The starting design is a 119-residue nanobody that sits against a UPF0033 domain-containing protein, covering a loop near the target's N-terminus and the neighbouring strands.

Target sequence: MTATGDPFPQPAKTLDCVGLYCPEPVFRTREEITSVPVGQILEVLADDPASESDIKSWAKHAGHELISIEKVKGGFRFLIRRLV

Starting nanobody: EVQLVESGGGLVQPGRSLTLSCAASGFTSDSTWSGWYRQAPGKQRELVAAILVDVTFYADSVKGRFTISRDNAKNSIYLQMNSLRPEDTALYYCARRQYLSLTEYYTYWGQGTQVTVSS

Predicted structure:
Amino acid sequence: MTATGDPFPQPAKTLDCVGLYCPEPVFRTREEITSVPVGQILEVLADDPASESDIKSWAKHAGHELISIEKVKGGFRFLIRRLV
Amino acid sequence: EVQLVESGGGLVQPGRSLTLSCAASGFTSDSTWSGWYRQAPGKQRELVAAILVDVTFYADSVKGRFTISRDNAKNSIYLQMNSLRPEDTALYYCARRQYLSLTEYYTYWGQGTQVTVSS
Repeated sequence: MTATGDPFPQPAKTLDCVGLYCPEPVFRTREEITSVPVGQILEVLADDPASESDIKSWAKHAGHELISIEKVKGGFRFLIRRLV
Repeated sequence: EVQLVESGGGLVQPGRSLTLSCAASGFTSDSTWSGWYRQAPGKQRELVAAILVDVTFYADSVKGRFTISRDNAKNSIYLQMNSLRPEDTALYYCARRQYLSLTEYYTYWGQGTQVTVSS
């Protein structure tokens, strides 16, 4: 199987919150998304279990779209589309 | 056991339409990029269209003519190709990303389906 580079669209930014715990991941996510153009995607990586609900709740109240939360080995991948 | 199977290619005249299908099996998540790539003889493989849940992306050369869609129940993606041109002639590949961990992923490819647009 040959995968020479991955030309799929990349998120505008990836925020690495691995090793941080509540409330730090959601605070950094709130700050980082302001640098993502409206309509584009911020990827957030986190391993604190509290981050799942914190970031989900924040995205809803901030008016952004939580595209997905995927639980993988080592933590959670969040994809958040900036709407405002 | 991860598989991507393309279908729907063929020989068509310019201006006509085709629908490509890609059936996936063995994947563990629906929240990853899937898409269509094409490679014409002597050229590099290029992304044609991609979909992530309901977010879509298209190459400039196909905007307005091609539409990618997804059927979650059938674990399939489709490419509706309208107003086909000779320069759309290529081997079309389905591809899908699968994450193994937070930072490690692999891209799976199908075998390809030939689309030939010729008079």

Numbering is sequential along each chain and follows no antibody scheme. The binder's W33, Y37, L47, A50, A95 and R97 surround the target's F8. In CDR2, L52 and V53 rest on target L79 and I67, while CDR3 lays Y99 against target R77 and L102 against the turn around target K73. All structures and binding outcomes here are computational estimates, and none has been measured.

## Position 31

The binder's S31, in CDR1, only grazes target S68, E70 and R77. What does the negative charge of S31D do here?

The variant ranks worse than the starting design and is dropped. It has no reliable modelled pose, though repulsion from target E70 is a plausible cause.

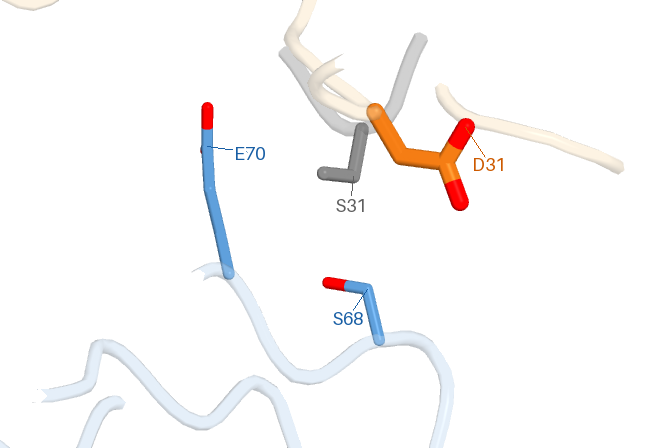
S31D laid onto the earlier pose near target S68 and E70, with the old side chain gray, the new one orange and target residues blue. Here and below, any dashes link polar atoms that lie close in one sampled model; some don't hold up in repeat predictions, and the text doesn't count them.

## Positions 106 and 108

In CDR3, Y106 brushes target M1 and Y108 has no lasting contact. Do Y106D and Y108T matter?

The ranking hardly moves, so the starting design stays. Neither new residue holds onto the target, suggesting that these rings contribute little.

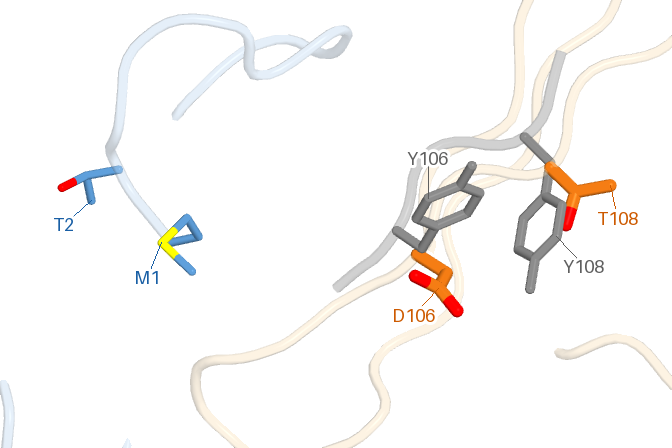
Y106D and Y108T with target M1 and T2.

## Positions 33 and 99

Binder W33 lies against target F8 and P9 and hydrogen-bonds to the P9 backbone, while Y99 rests on and hydrogen-bonds to target R77. How do W33Y and Y99D fare?

The modelled interaction gets far weaker, and no dependable pose emerges. Aspartate could pair with arginine, but the aromatic surface lost across the two sites probably outweighs that.

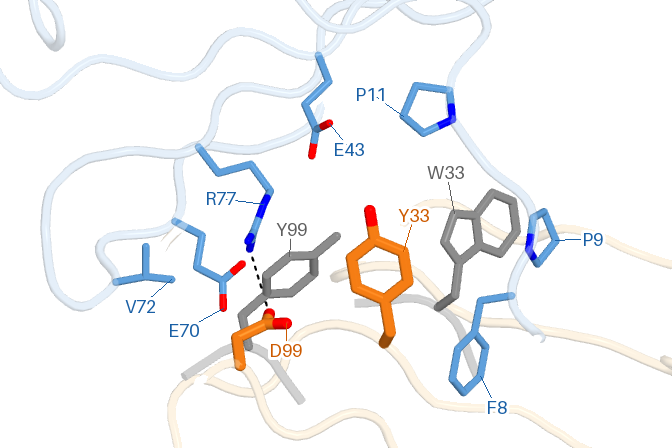
W33Y and Y99D with target residues including F8, P9 and R77.

## Position 97

R97, in CDR3, forms a salt bridge with target D6 and leans on F8. What happens when R97E reverses its charge?

This is a better predicted binder and becomes the best design so far. E97 keeps the F8 contact without the salt bridge, and the backbones of binder D30 and S31 gain hydrogen bonds to target E70 and R77. Binder Y37 moves its hydrogen bond from the backbone of target F8 to that of P7. The nanobody may be settling differently, to the benefit of CDR1.

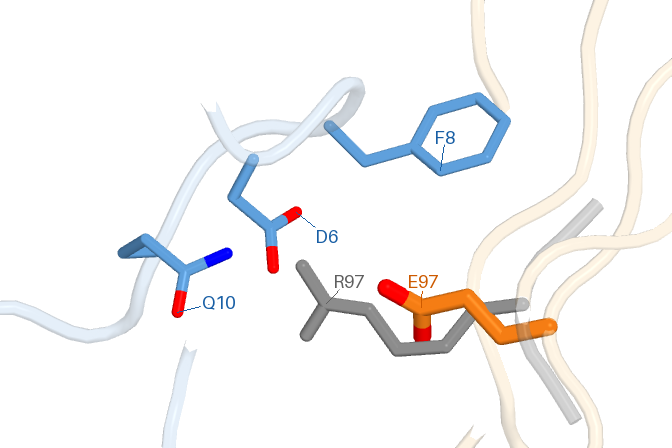
R97E with target D6, F8 and Q10.

## Positions 95 and 97

Binder A95 and E97 both touch target F8. Does that ring suit the added nonpolar surface of A95Y and E97V?

The variant ranks far worse. V97 still meets F8, but Y95 lies against target P7 and bonds to its backbone, and binder D30, S31 and W33 lose hydrogen bonds. The bulky tyrosine may push the partners out of register, although it is not tested alone.

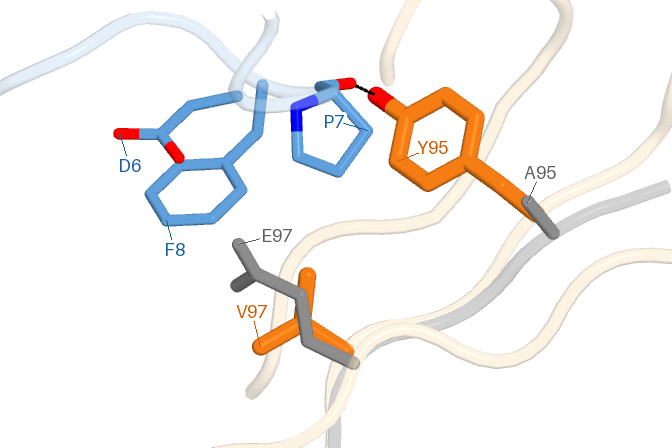
A95Y and E97V with target D6, P7 and F8.

## Positions 96 and 102

Binder R96 scarcely reaches target F8, whereas L102 nestles among target L45, V72 and G74 through R77, with a backbone hydrogen bond to K73. What follows from R96L and L102H?

The pair is predicted to destabilize the complex greatly, leaving its arrangement uncertain. Polar histidine probably suits leucine's largely nonpolar patch poorly, though R96L may contribute.

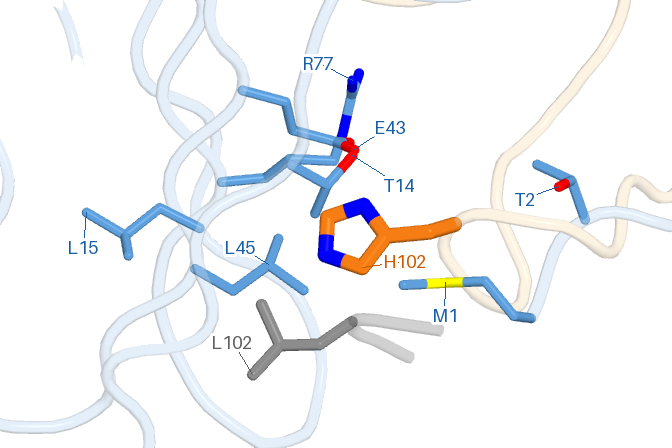
L102H laid onto the earlier pose, with target residues including E43, L45 and R77.

## Position 99

The binder's Y99 lies along target R77. How does the smaller, branched side chain of Y99V compare?

It makes a far poorer predicted binder. V99 touches target V72 instead, and binder L102 also loses contact with R77. A broad ring seems to cover arginine in a way valine cannot.

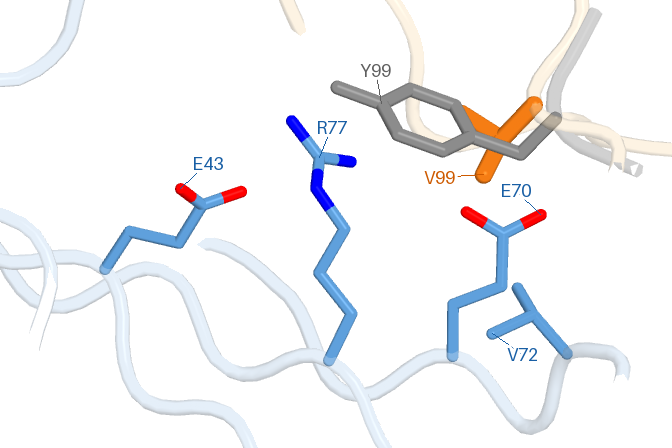
Y99V with target E43, E70, V72 and R77.

## Position 28

T28, in CDR1, just reaches target E70. What does T28R do beside this acid?

The modelled interaction gets weaker. R28 finds no stable partner, and binder D30 loses its backbone hydrogen bond to E70. A nearby opposite charge does not guarantee a salt bridge.

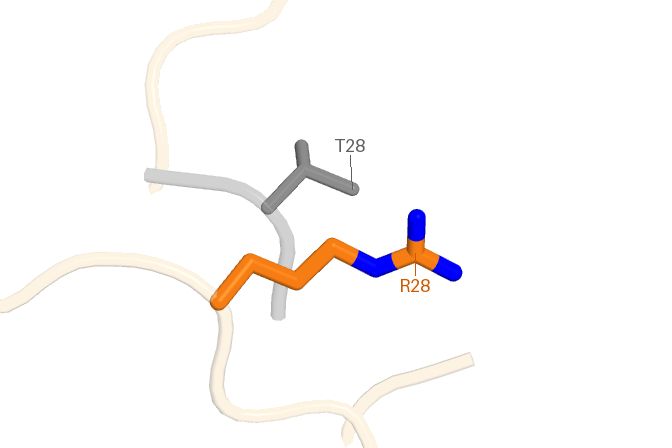
T28R, with no target residue close enough to draw.

## Positions 100 and 103

In CDR3, L100 skims target K73 and T103 skims target L45. How does the loop take L100N and T103Y?

The variant ranks far worse and cannot be placed reliably. Such faint original contacts do not explain so large a loss.

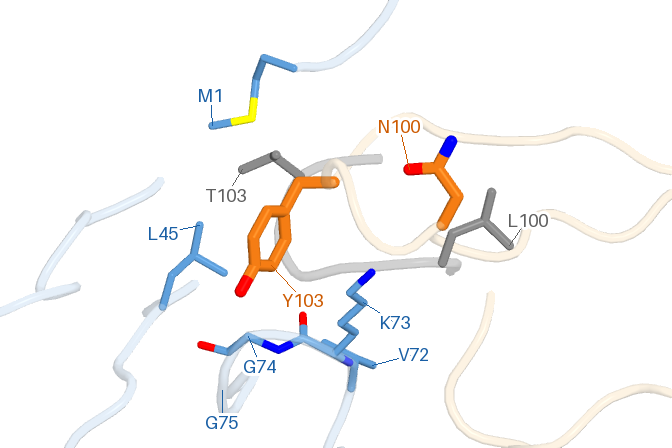
T103Y and L100N laid onto the earlier pose, with target residues including L45 and K73.

## Position 107

T107, in CDR3, now rests on target P7. What comes of adding a ring with T107F?

The change is predicted to destabilize the complex. F107 contacts target F8 instead of P7, perhaps crowding a ring that is already well covered.

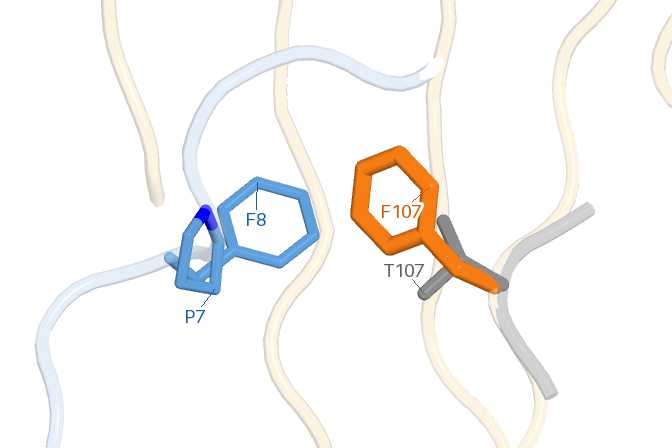
T107F with target P7 and F8.

## Position 101

The binder's small S101 sits against target K73. How does the turn respond to S101Y?

The result is a poorer predicted binder. Y101 touches both K73 and G74 of the target, but binder L102 loses target R77, so the added bulk may unsettle its neighbour.

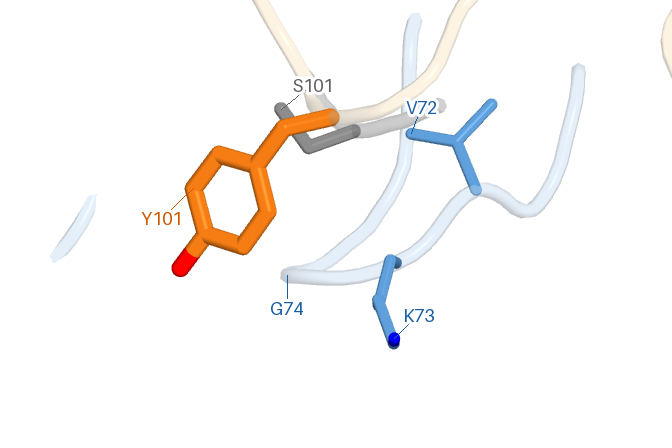
S101Y with target V72, K73 and G74.

## Position 31 with E97 present

The backbone of binder S31 now hydrogen-bonds to target R77. What does S31D do in this setting?

The modelled interaction gets much weaker, with no trustworthy pose. Aspartate again seems unwelcome near target E70, and this time there is a hydrogen bond to lose.

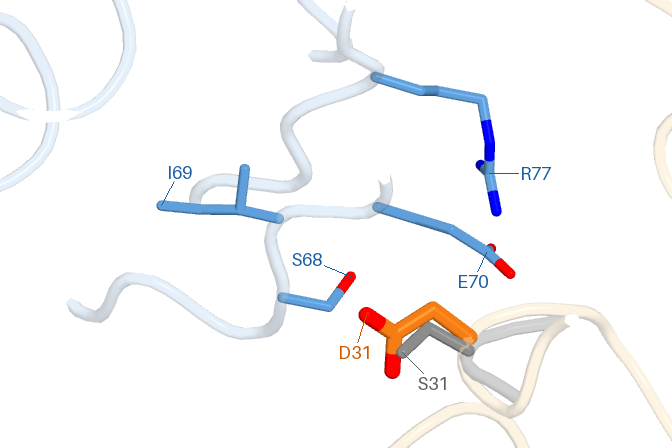
S31D laid onto the earlier pose, with target S68, I69, E70 and R77.

## Positions 32 and 100

Binder T32 lightly touches target E70 and R77, as L100 does target K73. Where do T32V and L100Y leave the design?

It ranks better, and both changes join R97E in the best design so far. The new side chains remain marginal contacts, but the backbone of binder S31 gains a hydrogen bond to target E70. The benefit may come through loop shape, and neither change can be credited alone.

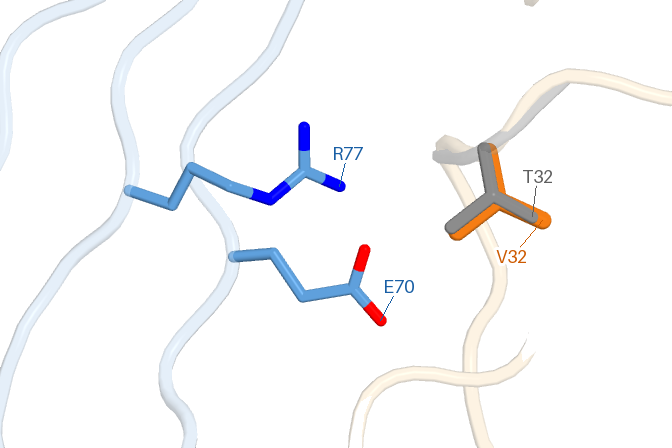
T32V with target E70 and R77.

## Positions 34 and 97

Binder S34 grazes target F8, and E97 lies against it. What if S34M accompanies E97R, which restores the arginine?

The pair is predicted to destabilize the complex severely. M34 remains peripheral, while R97 touches F8 and bonds to its backbone. Binder D30 and S31 lose their backbone bonds to target E70 and R77, which fits the idea that arginine here seats CDR1 less well.

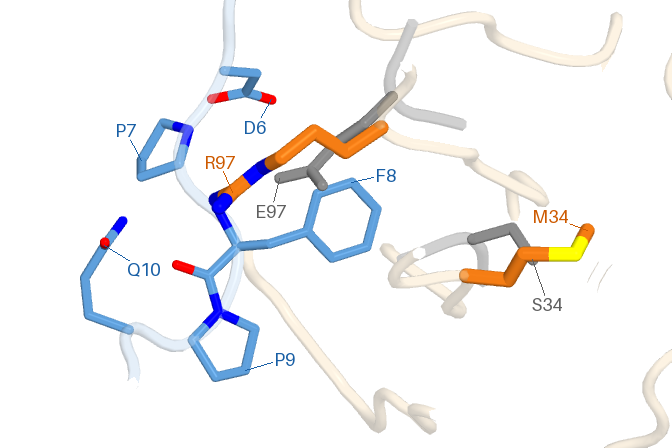
E97R and S34M with target D6 through Q10.

## Positions 53 and 96

V53, in CDR2, meets target I67, and binder R96 brushes target F8. What do the leucines of V53L and R96L bring?

They give a far poorer predicted binder with no settled pose. Both variants containing R96L fare badly, so this arginine may support CDR3, but crowding at position 53 is also possible.

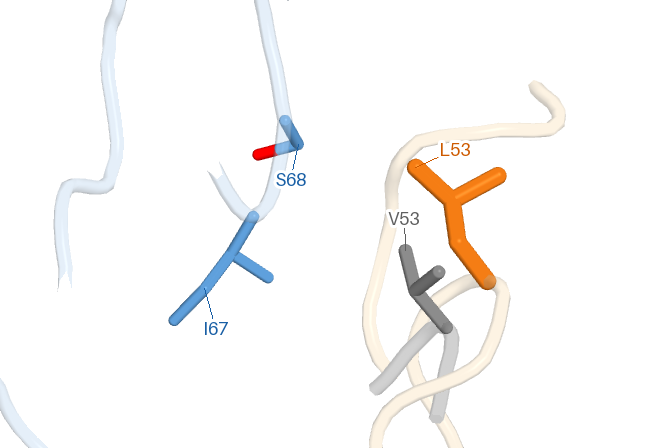
V53L with target I67 and S68.

## Positions 95 and 100

Binder A95 abuts target F8, while Y100 hardly touches target K73. What is the effect of enlarging both with A95F and Y100W?

The variant ranks far worse, and its placement is unclear. As with A95Y, a ring at 95 may take space that F8 needs, though the tryptophan could share the blame.

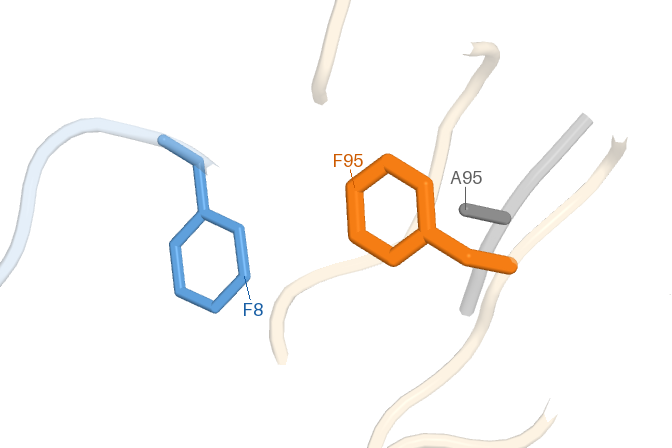
A95F with target F8.

## Positions 33 and 57

Binder W33 covers target F8 and P9 and bonds to the P9 backbone, and F57 touches target M1 and P9. How do the aliphatic replacements W33V and F57L compare?

The modelled interaction becomes far weaker. V33 keeps only F8, L57 keeps only P9, and the hydrogen bond disappears. Hydrophobicity alone apparently cannot replace these flat rings and tryptophan's NH donor.

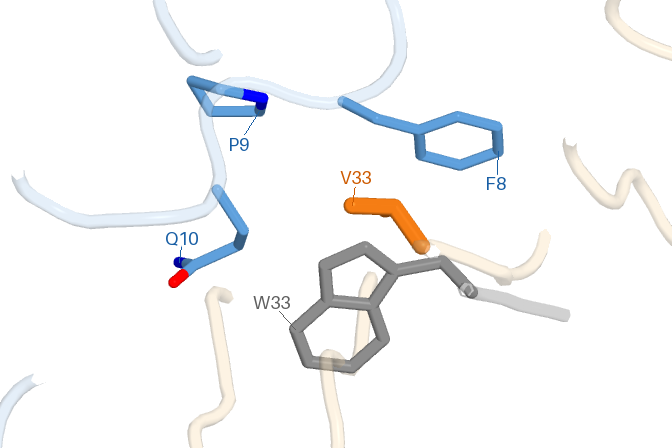
W33V with target F8, P9 and Q10.

## Positions 30 and 105

Binder D30 bonds through its backbone to target E70, and Y105 now only brushes target Q10. What happens with D30T and Y105R?

Together they are predicted to stabilize the complex, and both are kept. T30 retains the backbone bond and adds a side-chain hydrogen bond to E70, while R105 forms a salt bridge with target D6 and a hydrogen bond to Q10. Both plausibly suit these acidic spots, though their contributions cannot be separated.

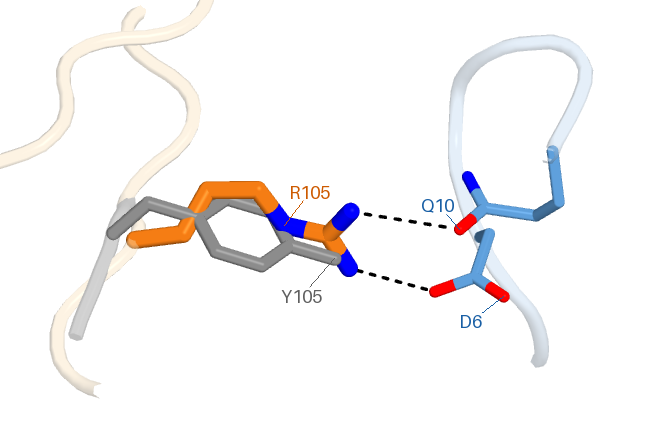
Y105R with target D6 and Q10.

## The resulting design

Best design overall: EVQLVESGGGLVQPGRSLTLSCAASGFTSTSVWSGWYRQAPGKQRELVAAILVDVTFYADSVKGRFTISRDNAKNSIYLQMNSLRPEDTALYYCAREQYYSLTERYTYWGQGTQVTVSS

It carries D30T, T32V, R97E, L100Y and Y105R and ranks far better than the start. Confidence in its predicted interface is moderate.

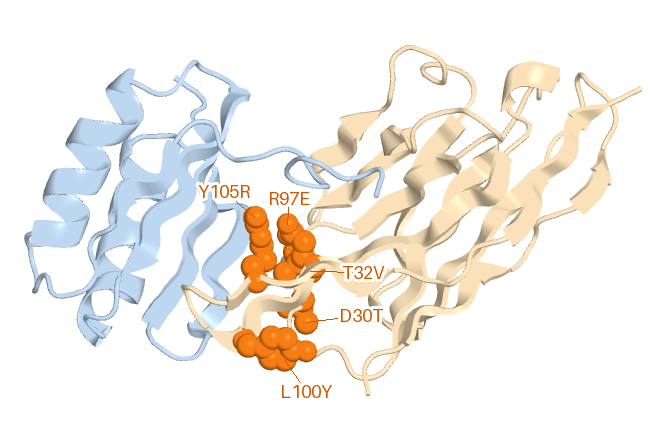
The final complex, with the target pale blue, the binder pale orange and side chains that differ from the start as orange spheres.

The predictions favor a close fit around target F8 and P9, with aromatic binder residues at 33 and 57, a small one at 95, and glutamate over arginine at 97. Along the strands and turn, they favor binder Y99 against target R77 and L102 against target L45 and V72. The preferences at 33, 57, 95 and 102 rest on paired changes and are less certain.

Among polar contacts, they favor CDR1 backbone bonds to target E70 and R77, along with binder T30 beside E70 and R105 beside target D6. They disfavor aspartate at binder position 31, arginine at 28, and added rings at 95, 101 or 107, where extra bulk appears to disturb packing already in place.